The starting design is a 63-residue minibinder with three helices, modelled against a limonene-1,2-epoxide hydrolase domain-containing protein from Gordoniaceae.

Target sequence: MTSRTPERIVTDFLDALARGDSAAAMADVAENIVYSNVGLPTIRGKRGVAKIFGAMDSASYAGFDYRMINIATDDTVVLTERIDEIRLGRVRIRFWVCGRFEVVDGAIVVWRDYFDFLDCTKATARGLIGVVVPSAVRALPPRRERVVSAVAEPSSKASTE

Starting design: MIALAAAAIKTAKRELKRRGGNDKDDPRKLAIAAIRAFPSLMPLALGGDDDDIERIFDDDDDD

Modelled complex:
């Protein structure tokens, strides 16, 4: 019987946020989480994180998505390279993020994202222009490649008698 | 950046509530207000004071 690896916990967490399932995301958050966006004030505790996710949930016009570029795990620490997307209405803001997660006892105790503020400023400007000129916003990379199956299930009576 | 988006949403709600009337419950007006607020929260890259940074993440208590 295998429990989820730290890498799987982090990807499940980000996927839950991307689909707007805050309840699933919060299930993976430790009571003593430290959530940081480097250069901005740190948010400590599961309640503070719940308020952030709740604010996002309260706004049907707002959303989060991401694409994993690289992921690496060293014991309980997971390092991610991502392109994240923030949606506000028709505005799409896409930027590079490197994130450090730490997972203890199946729960995220540290979530620290690093991003460059000048890159984010440019991404914000592109997102605003992209409302009128969609090509101003760079496309997200495709999600991980899927195995394409030509015929997943033949009919139960596909063969002769 | 999710936290910054959340701050923009909170700012939008506070601003429309201060104006009064029915606008505070209009999703379209809330979306526009949040979009306007989000870029104004990005000037951190322009070298604002620590007080400015702290103010963005602390609730504006009473306007």
């Amino acid at each position: 019987m295998t429990s989820r690896t730290p890498e799987r916990i982090v990807t499940d967490f980000l996927d839950a946020l991307a689909r707007g399932d805050s309840a699933a995301a919060m299930a993976d958050v430790a009571e003593n989480i430290v959530y940081s966006n480097v250069g901005l004030p740190t948010i400590r505790g599961k309640r503070g994180v719940a308020k952030i996710f709740g604010a996002m949930d309260s706004a049907s016009y707002a959303g989060f998505d991401y694409r994993m570029i690289n992921i690496a795990t060293d014991d309980t620490v997971v390092l991610t390279e991502r392109i994240d997307e923030i949606r506000l209405g028709r505005v799409r803001i896409r930027f590079w993020v490197c994130g450090r997660f730490e997972v203890v006892d199946g729960a995220i105790v540290v979530w620290r994202d690093y991003f460059d503020f000048l890159d984010c400023t440019k991404a914000t400007a592109r997102g605003l222009i992209g409302v009128v000129v969609p090509s101003a916003v760079r496309a997200l990379p495709p999600r991980r490649e899927r195995v394409v199956s030509a015929v997943a299930e033949p009919s139960s009576k596909a063969s002769t008698e | 950046m999710i936290a910054l988006a959340a701050a923009a949403i909170k700012t939008a709600k506070r601003e429309l509530k201060r104006r009064g009337g029915n606008d505070k419950d209009d999703p379209r007006k809330l979306a526009i207000a949040a979009i306007r607020a989000f870029p104004s929260l990005m000037p951190l890259a322009l070298g604002g004071d620590d007080d400015d940074i702290e103010r963005i993440f602390d609730d504006d208590d009473d306007d």

The interface is mostly hydrophobic. The binder's Met1 lies against target Phe95, Phe115 and Cys120, and its backbone hydrogen bonds to target Asn37. Helix 1 runs past target Ile52, Met56 and Phe64, helix 2 stretches from target Tyr61 and Leu88 to Phe117, and helix 3 touches target Pro41.

All structures and binding outcomes here come from computation, and none has been measured. Each variant makes several replacements in the baseline, the best binder so far.

## Positions 3 and 10

What do Ala3Ile and Lys10Arg do, when Ala3 only grazes target Tyr35 and its neighbours and Lys10 has no stable contact?

The variant is predicted to bind better and becomes the baseline. Ile3 rests against target Tyr35, while Arg10 brushes target Ala55. The larger hydrophobic side chain at position 3 plausibly fills spare room, though neither replacement is tested alone.

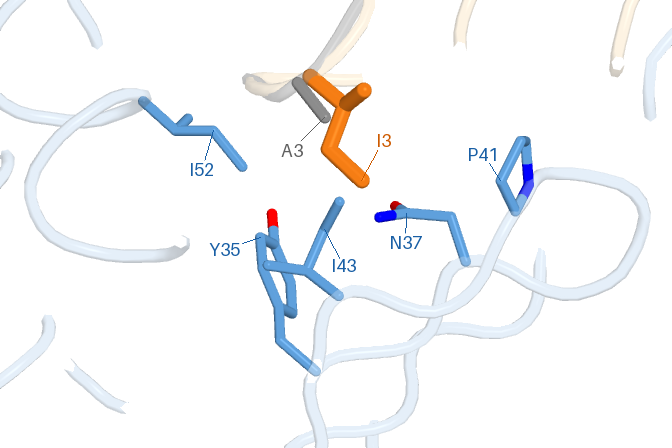
Ala3Ile near target Tyr35 and Ile52, with the old side chain gray, the new one orange and target residues blue. These views use one predicted model apiece and draw its polar contacts as dashes; a bond that most other predictions lack is treated as absent in the text.

## Positions 3, 9 and 57

Ile3 touches target Tyr35, Ile9 spans target Ala55, Met56, Ala59, Tyr61 and Ala62, and Phe57 meets target Ile52. How do Ile3Val, Ile9Ala and Phe57Tyr fare?

Predicted binding is worse. Val3 keeps its partner, but Ala9 hardly reaches its patch, Tyr57 shifts to target Pro41, and Met1 loses its hydrogen bond. The emptied space at position 9 is a likely contributor.

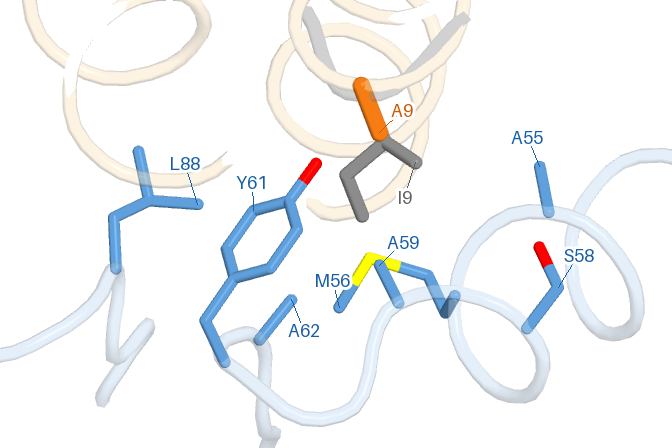
Ile9Ala beside target Ala55, Met56 and Tyr61.

## Positions 1, 9 and 50

What about Met1Leu, Ile9Gly and Asp50Glu? Met1 sits by target Phe95 and Phe115, Ile9 covers the target's Met56 patch, and Asp50 touches target Pro41.

This variant is predicted to bind far worse, with no reliable placement on the target. Glycine removes a hydrophobic side chain and tends to destabilize helices, making it a suspect, though not the only one.

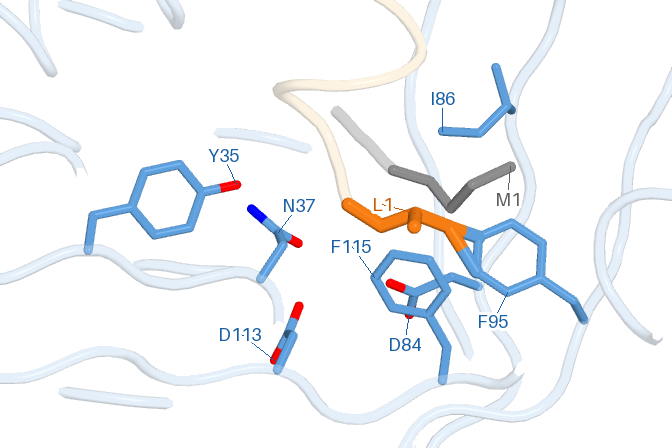
Met1Leu among target Asn37, Phe95 and Phe115.

## Positions 1, 46 and 54

Met1 nestles by target Phe95, Leu46 leans on target Phe117, and Glu54 has no lasting partner. What follows from Met1Gln, Leu46Phe and Glu54Lys?

Predicted binding is about the same, so the baseline stands. Gln1 keeps the backbone hydrogen bond and both aromatic neighbours, adding a hydrogen bond to target Asp84. Phe46 stays on target Phe117, and Lys54 skims target Pro41. Position 1 apparently tolerates a long polar side chain.

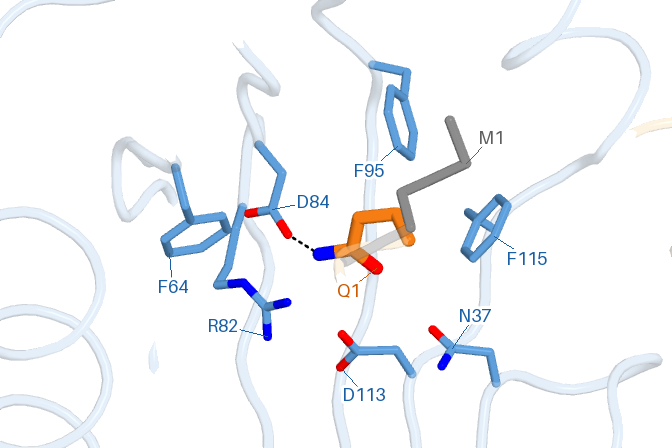
Met1Gln near target Asn37, Asp84 and Phe95.

## Positions 38, 49 and 54

How does the binder respond to Phe38His, Asp49Ser and Glu54His? Of the old residues, only Phe38 holds steady contacts, with target Leu88, Ile93 and Thr124.

It is predicted to bind far worse, and its position becomes uncertain. Histidine is smaller and more polar than phenylalanine, so it probably suits this largely greasy patch poorly.

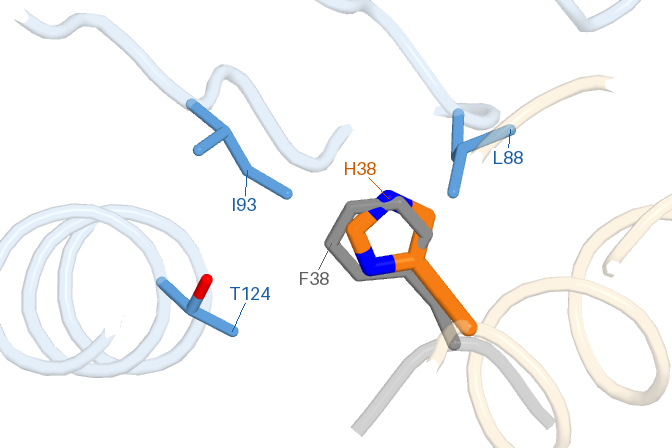
Phe38His beside target Leu88, Ile93 and Thr124.

## Positions 31 and 35

Ala31 lies against target Tyr61, and Ile35 against target Leu88 and Val91. What happens with Ala31Leu and Ile35Gln?

The prediction is far worse binding, without a trustworthy bound structure. Leucine may crowd the tyrosine, while glutamine brings a polar amide to two hydrophobic partners. Either could be responsible.

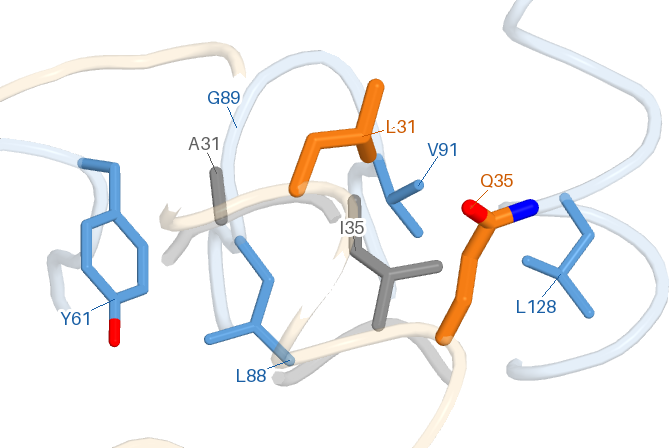
Ile35Gln and Ala31Leu laid onto the earlier design's pose, near target Tyr61, Leu88 and Val91.

## Positions 2 and 31

What comes of Ile2Trp and Ala31Met, where Ile2 touches target Phe64 and Ala31 touches target Tyr61?

The pair is predicted to bind worse. Trp2 does reach further, contacting target Leu17, Ile52, Phe53, Met56, Phe64 and Trp111, and Met31 adds target Gly89. These gains don't explain the result, although the extra bulk may strain the fit.

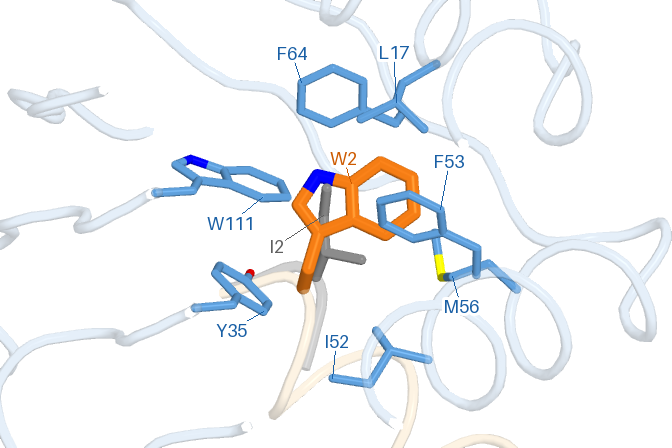
Ile2Trp among target Leu17, Phe53, Phe64 and Trp111.

## Positions 5 and 53

Ala5 sits against target Met56, and Ile53 against target Pro41. What is the effect of Ala5Lys with Ile53Trp?

Modelled binding is far worse, and no dependable arrangement emerges. Lysine may bury a charge in a tight hydrophobic spot, or tryptophan may be too large for its place.

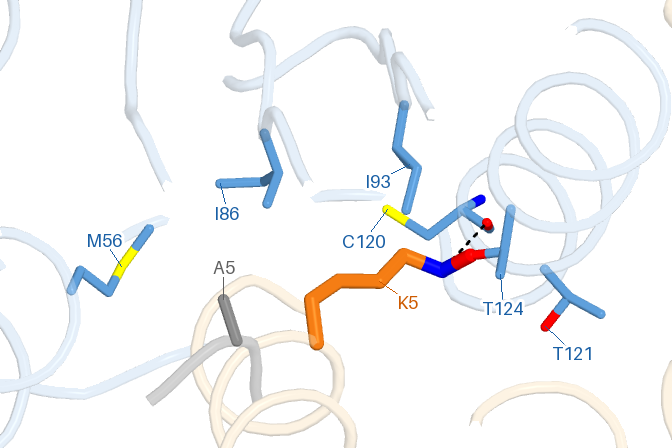
Ala5Lys near target Met56, Ile86 and Ile93.

## Positions 10 and 46

Do Arg10Leu and Leu46Met make a difference? Arg10 lightly touches target Ala55, and Leu46 rests on target Phe117.

Predicted binding hardly moves, and the baseline stays. Leu10 settles against target Ala55, and Met46 keeps target Phe117. Both sites seem to accept different side chains.

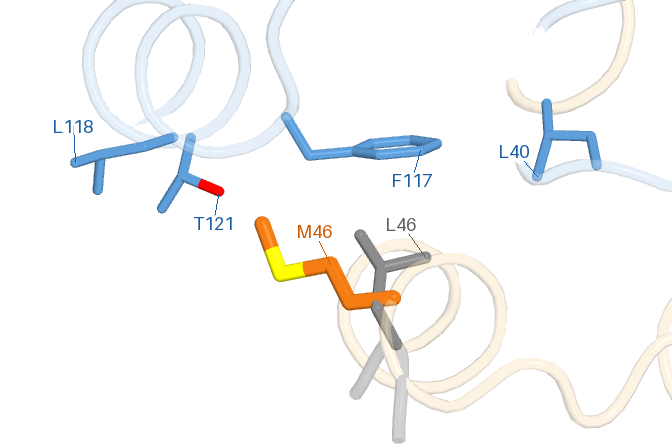
Leu46Met beside target Phe117 and Thr121.

## Positions 6, 42 and 44

Ala6 contacts target Ile52, Met42 contacts target Cys120, and Leu44 has no consistent partner. Where do Ala6Ile, Met42Arg and Leu44Ala lead?

The variant is predicted to bind far worse and cannot be placed with confidence. Crowding at position 6 or a charge in the hydrophobic surroundings of position 42 could each account for that.

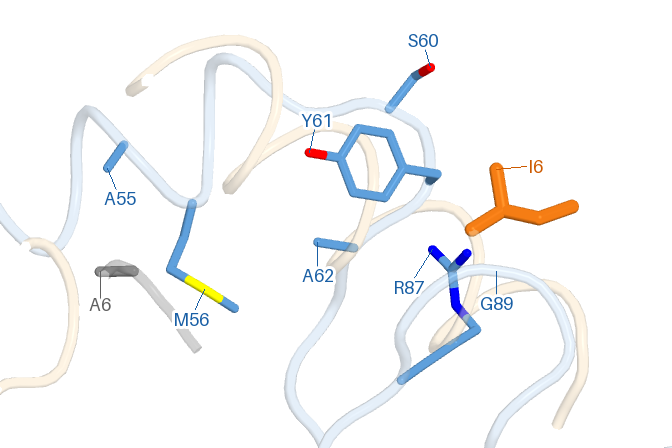
Ala6Ile laid onto the earlier design's pose, with target Ala55, Met56 and Tyr61.

## Positions 43 and 46

What do Pro43Gly and Leu46Gln bring, given that Pro43 makes no steady contact and Leu46 lies on target Phe117?

Together they are predicted to bind better, and both carry forward. Gln46 keeps target Phe117 and hydrogen bonds to target Thr121, while binder Ala45 regains contact with that phenylalanine. Glutamine seems suited to this mixed surface. Gly43 stays clear of the target, but removing proline could also help by letting helix 2 adjust.

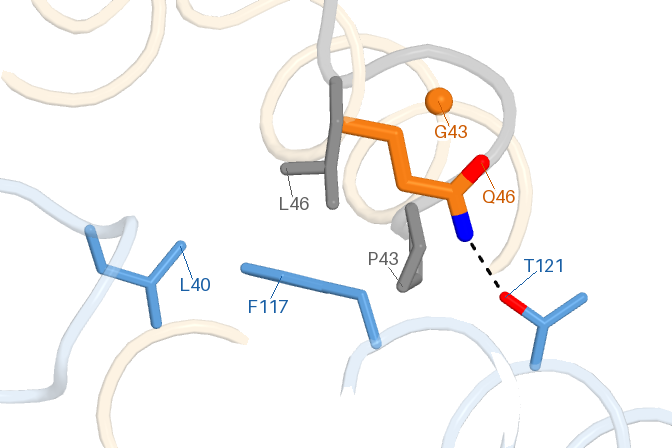
Leu46Gln and Pro43Gly near target Leu40, Phe117 and Thr121.

## Positions 31 and 46

Ala31 touches target Tyr61, while Gln46 engages target Phe117 and Thr121. How do Ala31Phe and Gln46Leu play out?

Far worse binding is predicted. Phe31 meets target Leu128 instead of Tyr61, Leu46 has no stable contact, and binder Ile9 also loses the tyrosine. Leucine served at position 46 in earlier baselines, so the large ring probably displaces the binder, with the lost hydrogen bond perhaps adding to the cost.

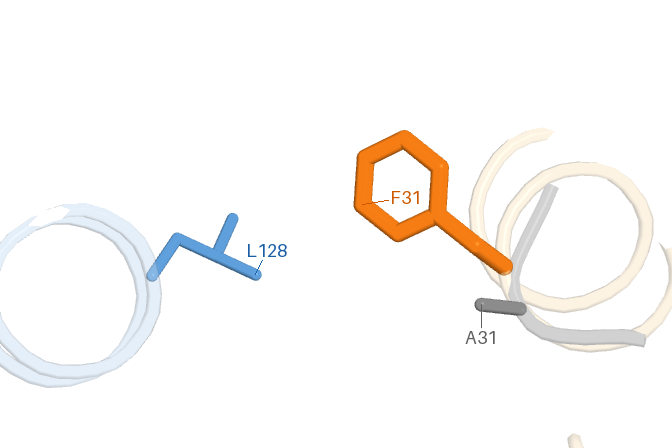
Ala31Phe near target Leu128, with the old binder laid onto the new pose.

## Positions 5, 42 and 53

What happens under Ala5Ser, Met42Phe and Ile53Trp? Ala5 touches target Met56 and Ile86, Met42 touches target Cys120 and Thr121, and Ile53 touches target Pro41.

The model predicts far worse binding and finds no convincing pose. Both variants containing Trp53 behave this way, but both also make position 5 polar, so the causes remain entangled. A rigid ring at position 42 may fit badly too.

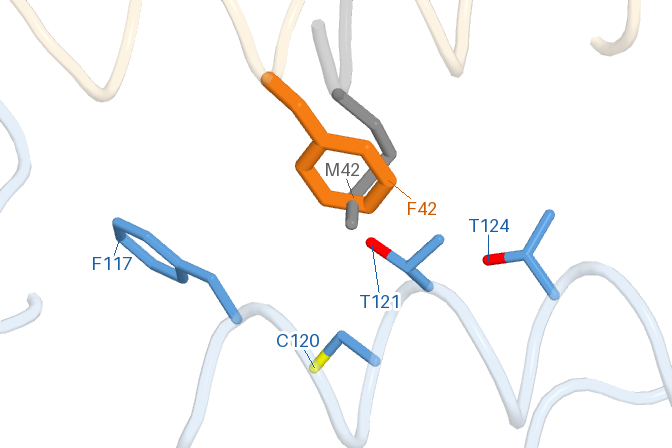
Met42Phe beside target Phe117, Cys120 and Thr124.

## Positions 4 and 42

Leu4 rests on target Leu40, and Met42 on target Cys120 and Thr121. Do Leu4Ile and Met42Leu change anything?

This variant is predicted to bind better and takes over as the baseline. Ile4 keeps target Leu40, which binder Ala45 now reaches too. Leu42 retains target Cys120 and trades Thr121 for Phe117. The branched side chains may fit this hydrophobic corner more snugly.

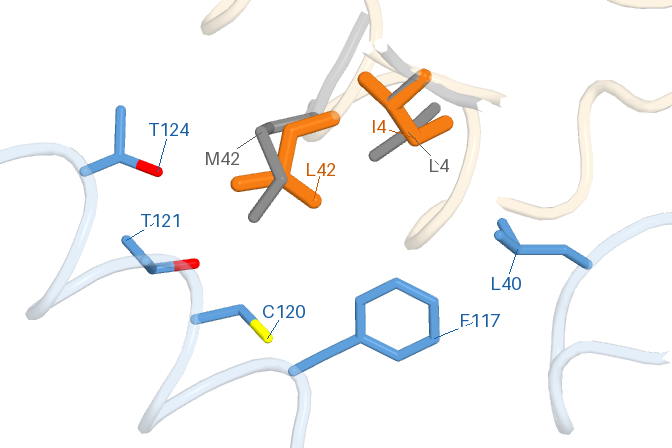
Met42Leu and Leu4Ile near target Leu40, Phe117 and Cys120.

## Positions 40, 50 and 57

How do Ser40Arg, Asp50Thr and Phe57Leu fare, when Ser40 has no regular partner, Asp50 touches target Pro41 and Phe57 touches target Ile52?

Predicted binding is better, and all three join the baseline. Thr50 and Leu57 keep the same partners, and Arg40 gains none. Binder Asp60 forms a salt bridge with target Lys51, though Gln46 loses a hydrogen bond to the backbone of target Phe117. The salt bridge may help, as may removing a charge beside the target's proline.

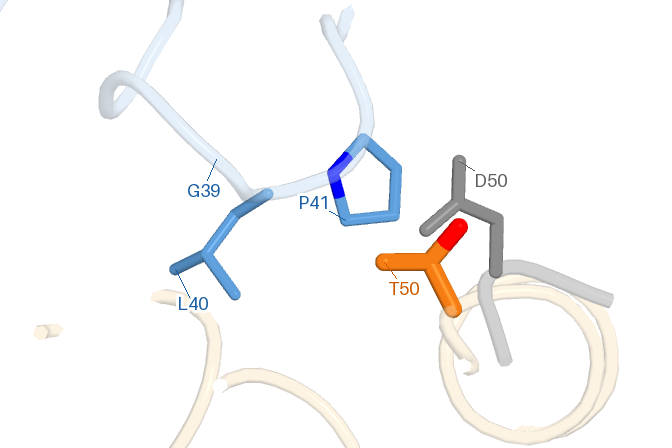
Asp50Thr beside target Gly39, Leu40 and Pro41.

## Positions 9 and 10

Ile9 covers the target's patch from Ala55 to Ala62, and Arg10 now lies against target Ala55. What do Ile9Leu and Arg10Leu do?

The variant is predicted to bind about as well as the baseline, which stays. Leu9 exchanges target Ala55 for Leu88, and Leu10 holds Ala55. Similar hydrophobic volume at position 9 appears sufficient.

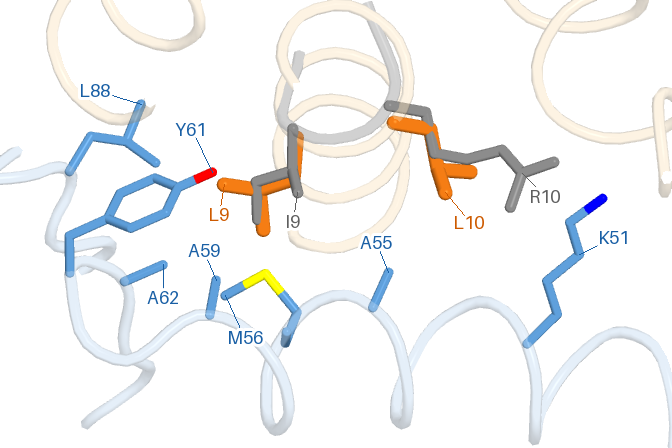
Ile9Leu and Arg10Leu near target Ala55, Met56, Tyr61 and Leu88.

## Positions 2, 30 and 47

What about Ile2Leu, Leu30Thr and Gly47Ala? Ile2 contacts target Met56 and Phe64, Leu30 contacts target Tyr61, and Gly47 has no stable partner.

Predicted binding is essentially unchanged, so none is adopted. Leu2 adds target Ile86 and Trp111, Thr30 keeps the tyrosine, and Ala47 stays out of contact. Again, extra neighbours at position 2 come without a predicted gain.

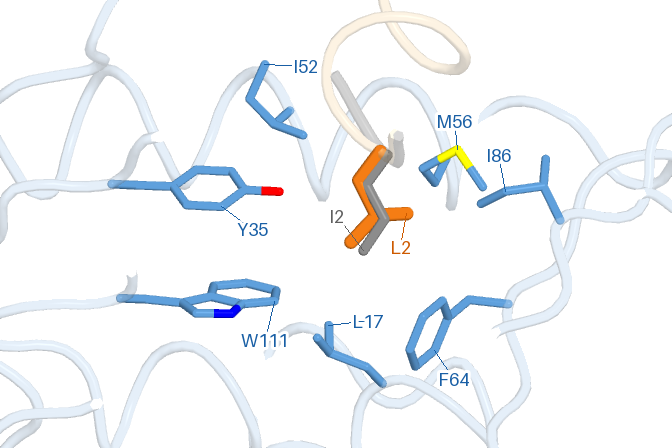
Ile2Leu among target Met56, Phe64, Ile86 and Trp111.

## Positions 4, 42 and 54

Ile4 meets target Leu40, Leu42 meets target Phe117 and Cys120, and Glu54 now meets target Pro41. What results from Ile4Gly, Leu42Ala and Glu54Arg?

The binder is predicted to bind worse. Gly4 loses its contact, Ala42 only skims target Leu40 and Phe117, and Arg54 stays on the proline. Trimming two hydrophobic side chains probably leaves this corner underfilled.

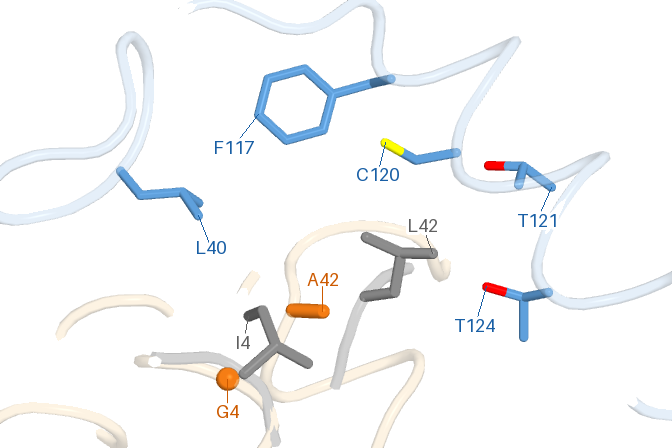
Leu42Ala and Ile4Gly near target Leu40, Phe117 and Cys120.

## Positions 2, 9 and 39

How do Ile2Leu, Ile9Met and Pro39Leu turn out? Ile2 touches target Met56 and Phe64, Ile9 spans target Ala55 to Ala62, and Pro39 grazes target Thr124.

Predicted binding stays roughly level, and the baseline holds. Leu2 again adds target Ile86 and Trp111, Met9 covers most of the old patch, and Leu39 reaches target Leu128. Binder Arg10 loses target Ala55, so small gains and losses may cancel.

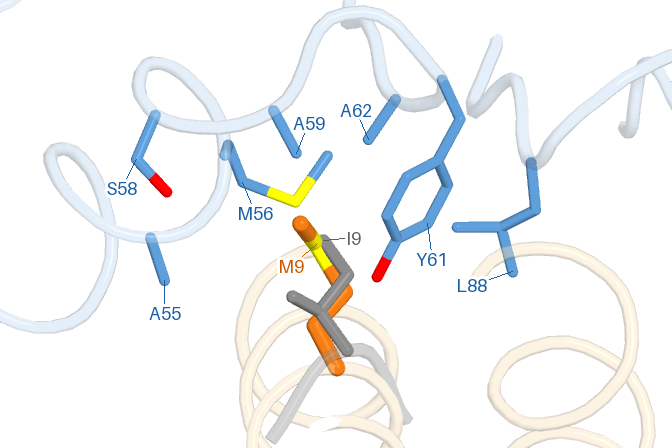
Ile9Met beside target Ala55, Met56, Tyr61 and Ala62.

## What the target wants

The best design carries Ala3Ile, Leu4Ile, Lys10Arg, Ser40Arg, Met42Leu, Pro43Gly, Leu46Gln, Asp50Thr and Phe57Leu. It is predicted to bind far better than the start, with a confidently modelled interface.

Final design: MIIIAAAAIRTAKRELKRRGGNDKDDPRKLAIAAIRAFPRLLGLAQGGDTDDIERILDDDDDD

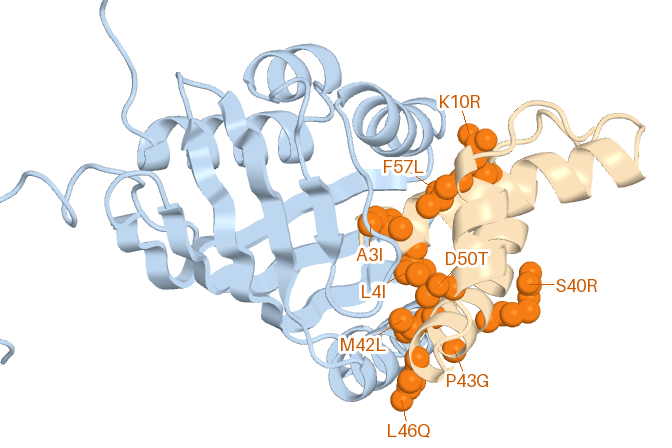
The final complex, with the target pale blue, the binder pale orange and side chains that differ from the start as orange spheres.

Because replacements come in groups, lessons about single positions are inferences. On helix 1, the predictions favor methionine or glutamine at position 1, with its backbone bonded to target Asn37, and medium hydrophobic side chains at 2, 3 and 4, facing target Phe64, Tyr35 and Leu40. Position 9 wants isoleucine, leucine or methionine over target Met56 and Tyr61, while 5 and 6 seem best left as alanine.

On helix 2, they favor a small Ala31 against target Tyr61, hydrophobic Ile35 and Phe38 around target Leu88, and Leu42 by target Phe117 and Cys120. Polar partners have their places too: Gln46 for target Thr121 and Asp60 for target Lys51. On helix 3, Thr50 and Ile53 suit target Pro41, and Leu57 suits target Ile52.

The predictions argue against shrinking positions 4, 9 or 42, enlarging 6 or 31, putting tryptophan at 2 or 53, placing arginine or phenylalanine at 42, and making 5, 35 or 38 polar. This target appears to reward hydrophobic side chains sized to the available space more than ones that simply touch more residues.